Student: The target is a beta family protein from Escherichia coli.

Target sequence: MKKFNYFPIMKTRDAELKAMSKLSSGVFDHIRPIYELTKSRKAKIAPDGDIHRRMLTIKDIQGERPFILDLTSNEKYINDQIRQLVDEKDGYYEWRYFINLYNHLNIIPMIH

Starting minibinder: MEELYEVLREKFEEEGLSFEPTDNPDVVEINGVTRRAIVAEDEDDIVFVFQPNASDTAILAKIDLDDDEPTVDILRIQ

A model of the two together, with the target as the first chain:
Amino acid sequence: MKKFNYFPIMKTRDAELKAMSKLSSGVFDHIRPIYELTKSRKAKIAPDGDIHRRMLTIKDIQGERPFILDLTSNEKYINDQIRQLVDEKDGYYEWRYFINLYNHLNIIPMIH
Amino acid sequence: MEELYEVLREKFEEEGLSFEPTDNPDVVEINGVTRRAIVAEDEDDIVFVFQPNASDTAILAKIDLDDDEPTVDILRIQ
């Protein structure tokens, strides 16, 4: 049984995700990443930087590996989707709904 | 690249680690260990991955150039 000795905190910015994709597979045996969800780069099909694009990239990196998912507090990287997820209404209903939407991923959601 | 390596050298020394570039820009020596340097960059967001020969260890240097002063965060995976 492997022990995870390090919990690197990575924002879901393009360079940080690209760096994670470059790590050798043996490195992942020693870490459990914490991904701070940010808006994606704005594009014609995602003019406010759709966070679902970030989730797709994390899936490609992590595969079947568990990871911790958190939300960024940096205003530079927040969009309306993230503001909705941090809303405390009904016990963080939107956050819980978002996690269930990705129940095919091994997400360890950060407690709110 | 050489400007970024100067910024990295200062930060590594703060962490108690030597940082010595080599004649090959893709190879550096950190605290006596030769490592391959891989860079991932997008705008002001730069991350270096320093790994010895496909090992299960790595050092990541996260650099944010978004403001007047670059910020550097060193992550050591061992």
């Amino acid at each position: 049984m492997k022990k995870f000795n390090y919990f690197p905190i990575m924002k879901t910015r393009d360079a940080e995700l690209k760096a994670m994709s470059k790590l050798s597979s043996g490195v992942f045996d020693h870490i459990r990443p914490i991904y701070e969800l940010t808006k994606s780069r704005k594009a014609k099909i995602a003019p406010d930087g759709d966070i679902h694009r970030r989730m797709l990239t994390i899936k490609d990196i992590q595969g079947e590996r568990p990871f911790i998912l958190d939300l960024t507090s940096n205003e530079k990287y927040i969009n309306d989707q993230i503001r909705q997820l941090v809303d405390e209404k009904d016990g963080y209903y939107e956050w819980r709904y978002f996690i269930n939407l990705y129940n095919h991923l091994n997400i360890i959601p950060m407690i709110h | 690249m050489e400007e970024l390596y100067e910024v990295l050298r200062e930060k590594f020394e703060e962490e108690g680690l030597s940082f010595e570039p080599t004649d090959n820009p893709d190879v550096v020596e950190i605290n006596g260990v030769t490592r391959r340097a891989i860079v991932a960059e997008d705008e002001d967001d730069i991350v270096f991955v320093f790994q010895p020969n496909a090992s299960d260890t790595a050092i990541l240097a996260k650099i944010d150039l978004d403001d007047d002063e670059p910020t550097v965060d060193i992550l050591r995976i061992q």

Tutor: All structures and binding changes here come from a model's predictions for each variant, not from measurements.

Student: The first trial is V47L/D66Q. Binder V47 rests on target A15, E16 and A19, and D66 forms a salt bridge with target K76. Is that a predicted gain or loss?

Tutor: A large loss. The model cannot place the binder reliably. Leucine may crowd the target helix, while glutamine gives up a charge pair.

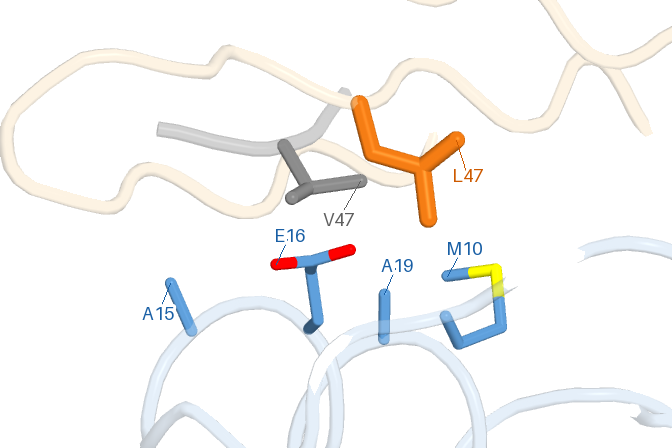
V47L near target M10, A15, E16 and A19, with old side chains gray, new ones orange and target residues blue. Each close-up shows one of several predicted models, with close polar atoms joined by dashes; the text counts only contacts that most of the models share.

Student: In D42Y/E43W, both original acids pair with target R41, and D42 also touches target D14. I claim better predicted binding. Agree?

Tutor: Disagree; it is worse. Y42 lies against target D14, A15, K18 and R41, but W43 only grazes R41. The rings probably cannot repay two lost salt bridges.

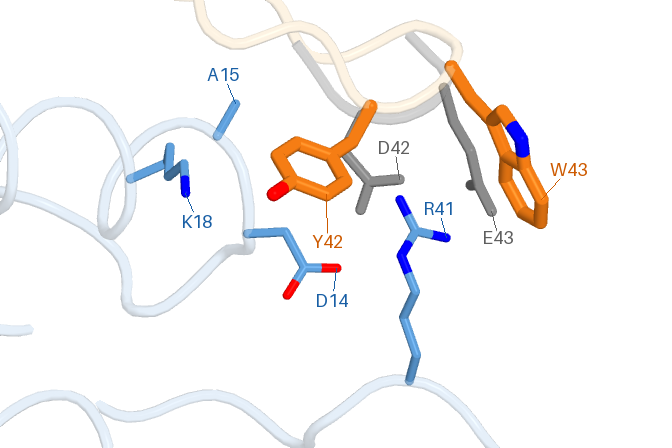
D42Y/E43W with target D14, A15, K18 and R41.

Student: Next is D56I/K62F. D56 touches target G26 and hydrogen-bonds to H30. K62 contacts target M10, the I9 backbone and, through a salt bridge, E16. Does the modelled complex tighten or loosen?

Tutor: It loosens greatly, leaving no dependable pose. Both mutations remove polar bonds, and either could be responsible.

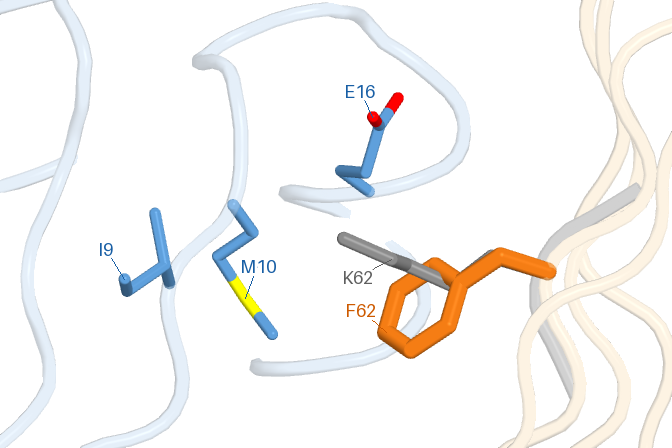
K62F with target I9, M10 and E16.

Student: S55G/D56T changes that same D56 and its neighbor, whose backbone bonds to target S24. What happens to predicted affinity?

Tutor: It falls. G55 hardly reaches S24, and T56 touches target G26 and H30 without the hydrogen bond. The loop may be less well anchored.

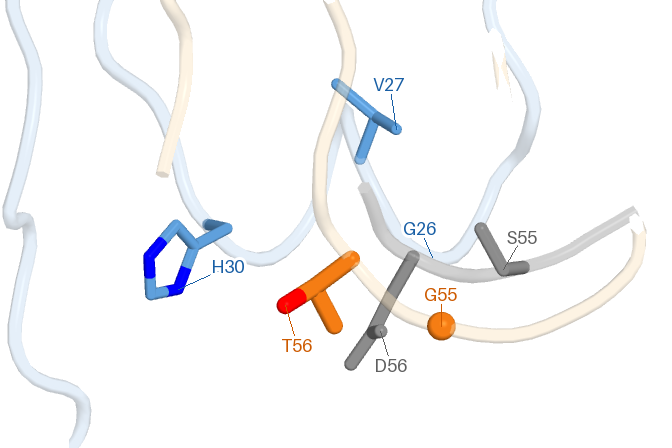
S55G/D56T with target G26, V27 and H30.

Student: Consider I38V/D42P/D45M/Q51F. I38 touches target K22, D42 pairs with target R41, D45 with target R13, and Q51 hydrogen-bonds to target S24. A computed gain or loss?

Tutor: A large loss, with no trustworthy pose. Three polar side chains disappear, and proline may distort its strand.

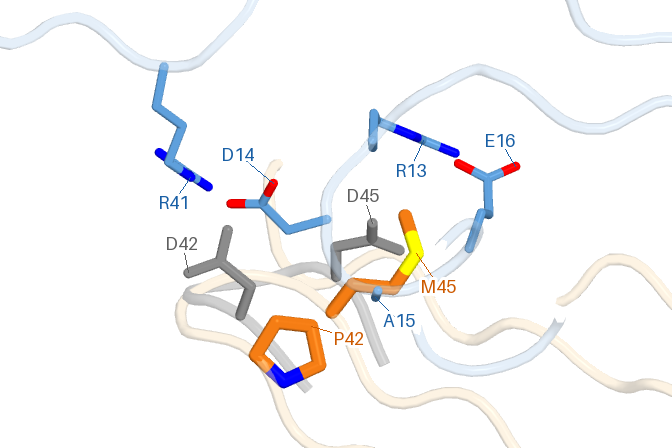
D42P/D45M with target R13, D14, A15, E16 and R41.

Student: Now D45N/T57S/K62I/D66E. D45, K62 and D66 pair with target R13, E16 and K76 respectively, while T57 grazes target V27. My claim is that it binds better in the model.

Tutor: I disagree; it is about equal. N45 hydrogen-bonds to target E16, and E66 reaches target R13, N74 and Y77. Those gains may offset I62's faint contact with target M10 and E16.

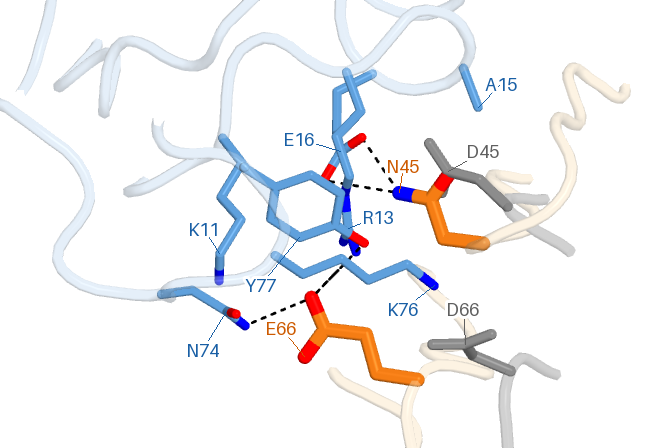
D45N/D66E near target R13, E16, N74, K76 and Y77.

Student: What about D45Q/S55G/T57S/D66E? D45 sits between target R13 and the like-charged E16; the others meet target S24, V27 and K76. Is the modelled complex tighter or looser?

Tutor: Tighter, so this becomes the working design. Q45 hydrogen-bonds to target E16, E66 keeps the K76 salt bridge and adds packing, and G55 and S57 contribute little contact. Binder D42 and Q51 gain bonds to the target backbone. Relieved repulsion may help, but no mutation is isolated.

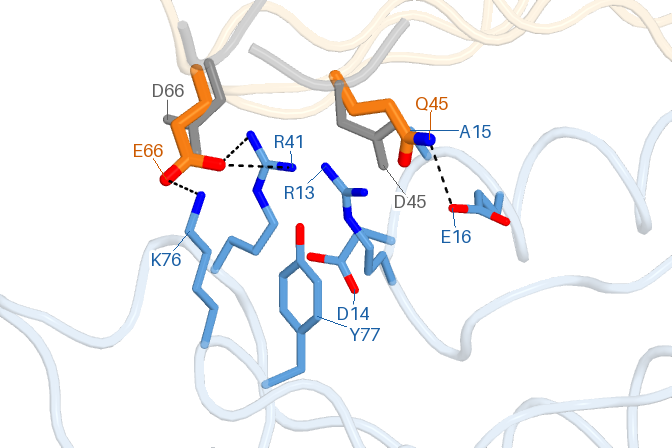
D45Q/D66E near target R13, E16, K76 and Y77.

Student: On that design, Q45E/D56T alters the glutamine bonded to target E16 and the aspartate against target G26 and H30. How does predicted affinity respond?

Tutor: It drops. E45 pairs with target R13 but faces E16's negative charge, while T56 packs much as before. Repulsion could contribute, though both trials containing D56T fare worse.

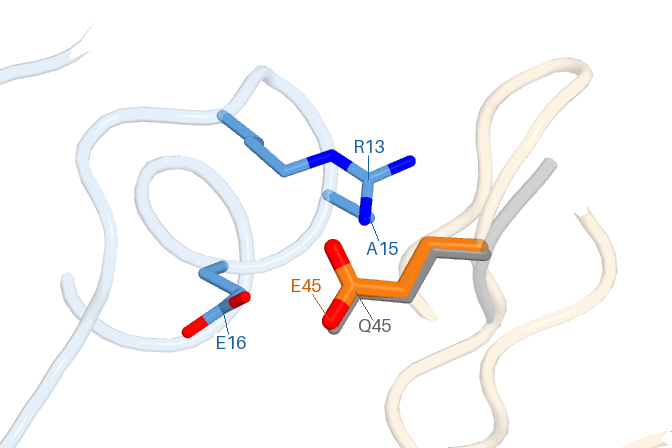
Q45E with target R13, A15 and E16.

Student: In D64G/R76K, D64 only brushes target R13 and Y77, and R76 brushes target Y6. Would you expect a gain or a loss?

Tutor: A large predicted loss, with no convincing pose. Such faint contacts don't explain it; glycine might destabilize the binder's strand.

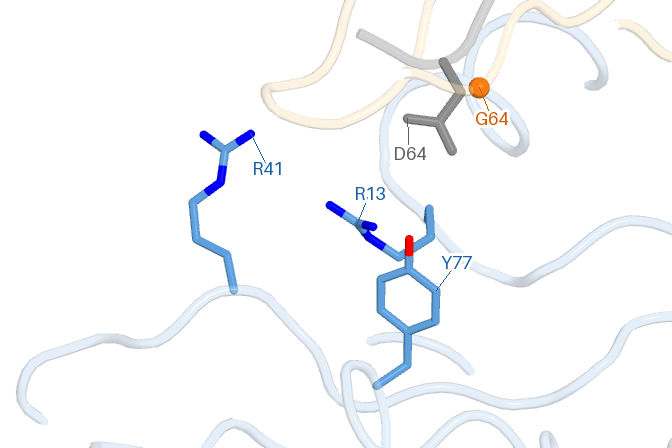
D64G with target R13, R41 and Y77.

Student: Take Q45K/K62A/L75I/I77L. Q45 and K62 bond to target E16, L75 touches target Y6, and I77 touches target Y6, V27 and I31. Suppose I claim stronger predicted binding?

Tutor: I disagree; it is far weaker. K45 pairs with target E16 but approaches the positive R13, and A62 loses contact. I75 retains target Y6, and L77 adds target P8 and L23. Emptying position 62 and crowding positive charges may outweigh that packing.

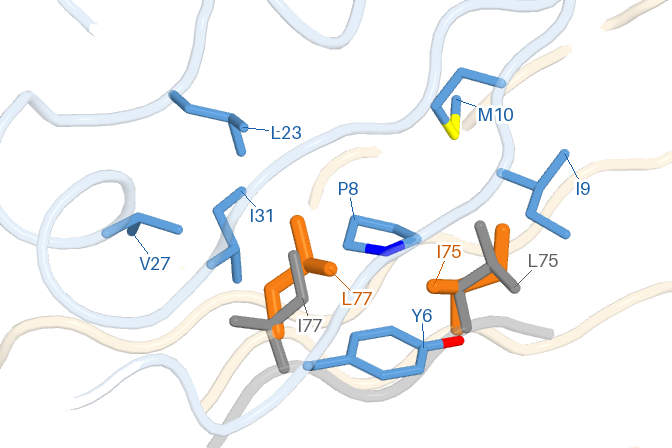
L75I/I77L near target Y6, P8, L23, V27 and I31.

Student: Next, D44Q/Q45D/D56A/R76Y. D44 pairs with target R13 and R41; the others meet target E16, G26 with H30, and Y6 respectively. Does the model show tightening or loosening?

Tutor: Neither. Q44 loses both salt bridges and A56 loses target H30, but D45 pairs with target R13 and Y76's backbone bonds to target N5. These changes plausibly cancel.

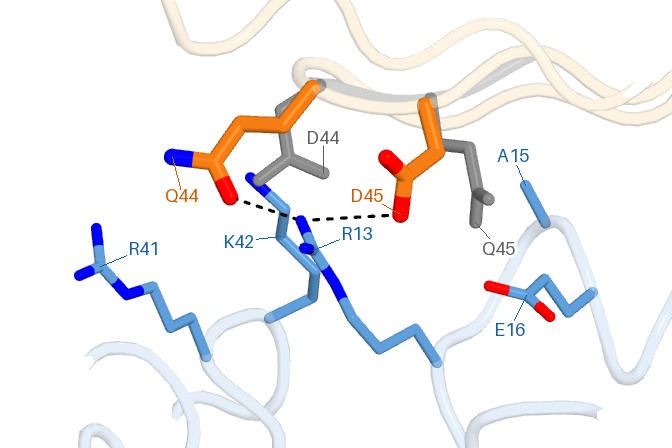
D44Q/Q45D near target R13, E16 and R41.

Student: In D42F/E43L/V47Y/Q51I, D42 bonds to target A15's backbone, E43 has no lasting contact, V47 rests on target A15, E16 and A19, and Q51 bonds to target K22 and S24. Where does predicted affinity go?

Tutor: Sharply down, and the placement becomes uncertain. Tyrosine may be too large for position 47, and the side chains at 42 and 51 can no longer hydrogen-bond.

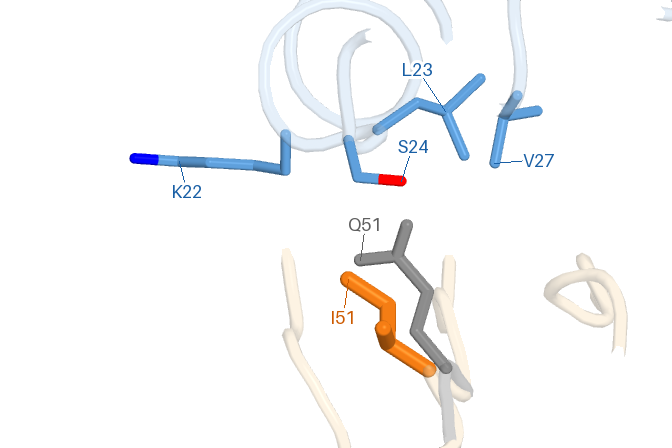
Q51I laid onto the earlier design's pose, with target K22, L23, S24 and V27.

Student: Then I38V/D42E/L65A/R76D. I38 touches target K22, D42 holds target A15, L65 has no regular contact, and R76 grazes target Y6. A modelled gain or loss?

Tutor: A large loss. V38 keeps target K22, A65 stays clear, and D76 skims the target's N-terminus. E42 trades its backbone bond for target R41 and sits near the like-charged D14. That may hurt, but hardly explains so large a drop.

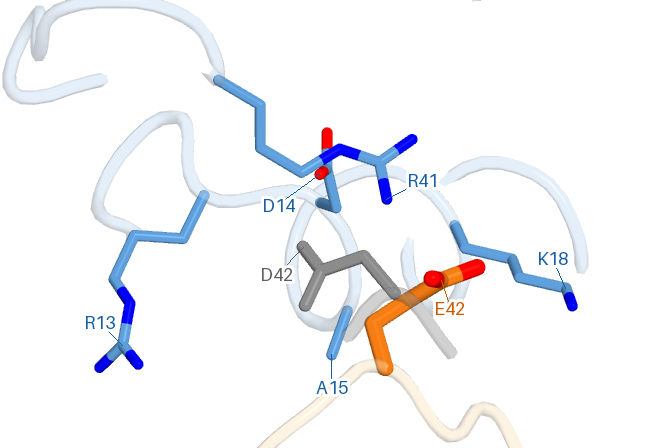
D42E with target R13, D14, A15, K18 and R41.

Student: P21A/D73S changes two residues without steady target contacts. I propose that predicted binding improves.

Tutor: I disagree; it is about the same. Neither replacement engages the target, which probably explains why.

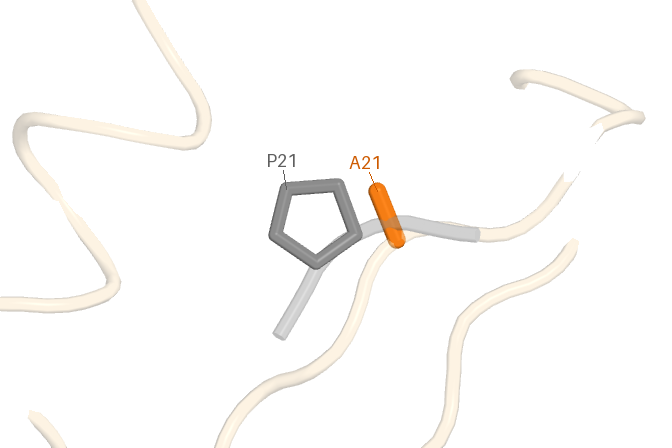
P21A, with no target residue close enough to draw.

Student: In Q45E/K62F, both old residues bond to target E16, and K62 also bonds to target I9's backbone. Does the computed complex tighten or loosen?

Tutor: It tightens, giving a new working design. F62 lies against target M10 and E16, and binder D42 gains a bond to target D14's backbone, although E45 faces E16's charge. Aromatic packing on methionine is a plausible reason. Yet each mutation appeared earlier in a losing pair, so context matters.

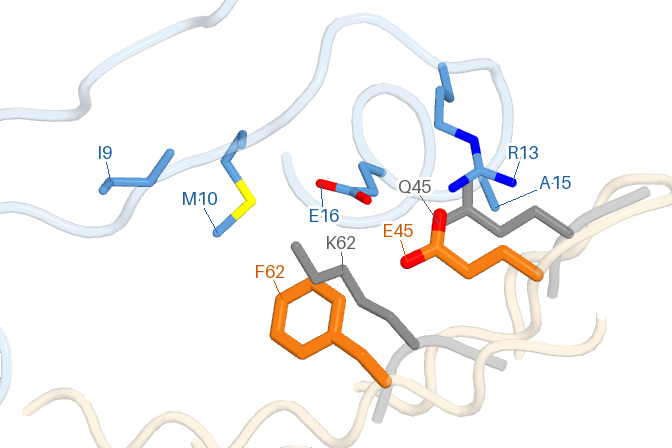
Q45E/K62F with target I9, M10, R13, A15 and E16.

Student: Now E41Q/Q51E/S57I/L75S. E41 and S57 graze target A15 and V27, Q51 bonds to target K22 and S24 backbones, and L75 touches target N5 and P8. What is the predicted affinity change?

Tutor: A steep fall. Q41 stays marginal, I57 loses contact, E51 keeps target S24 but loses K22, and S75 hydrogen-bonds to target Y6. Binder D56 also leaves target G26 and H30. Lost packing may outweigh the new bonds.

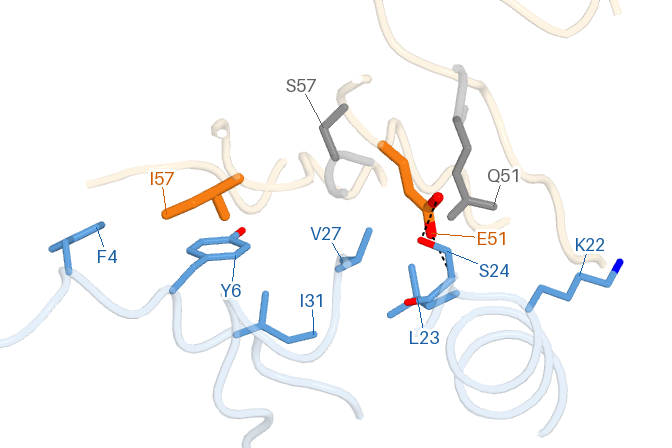
Q51E/S57I near target K22, L23, S24 and V27.

Student: Which design is best overall?

Tutor: The one carrying D45E/S55G/T57S/K62F/D66E, predicted to bind far better than the start: MEELYEVLREKFEEEGLSFEPTDNPDVVEINGVTRRAIVAEDEDEIVFVFQPNAGDSAILAFIDLEDDEPTVDILRIQ

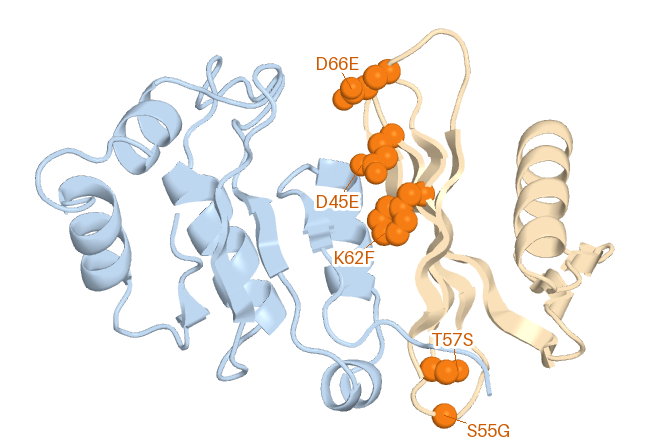
The final complex, target pale blue and binder pale orange, with changed side chains as orange spheres.

Student: What does this target want from a binder?

Tutor: The predictions favor compact nonpolar residues, binder A40, V47 and V49, against the target helix around A15 and A19, with I38 on target K22. They favor larger nonpolar ones nearby: F62 on target M10, L75 on target P8, and I77 on target V27 and I31.

Binder D42 and Q51 supply hydrogen bonds to the target backbone, and the acids D44 and E66 suit the basic patch of target R13 and R41. Position 45, between opposite target charges, accepts glutamine or an acid, depending on context.

The predictions argue against enlarging V47, replacing D42 or Q51, putting glycine at 64, and using threonine or isoleucine at 56. Because mutations always came in groups, each warning remains an inference.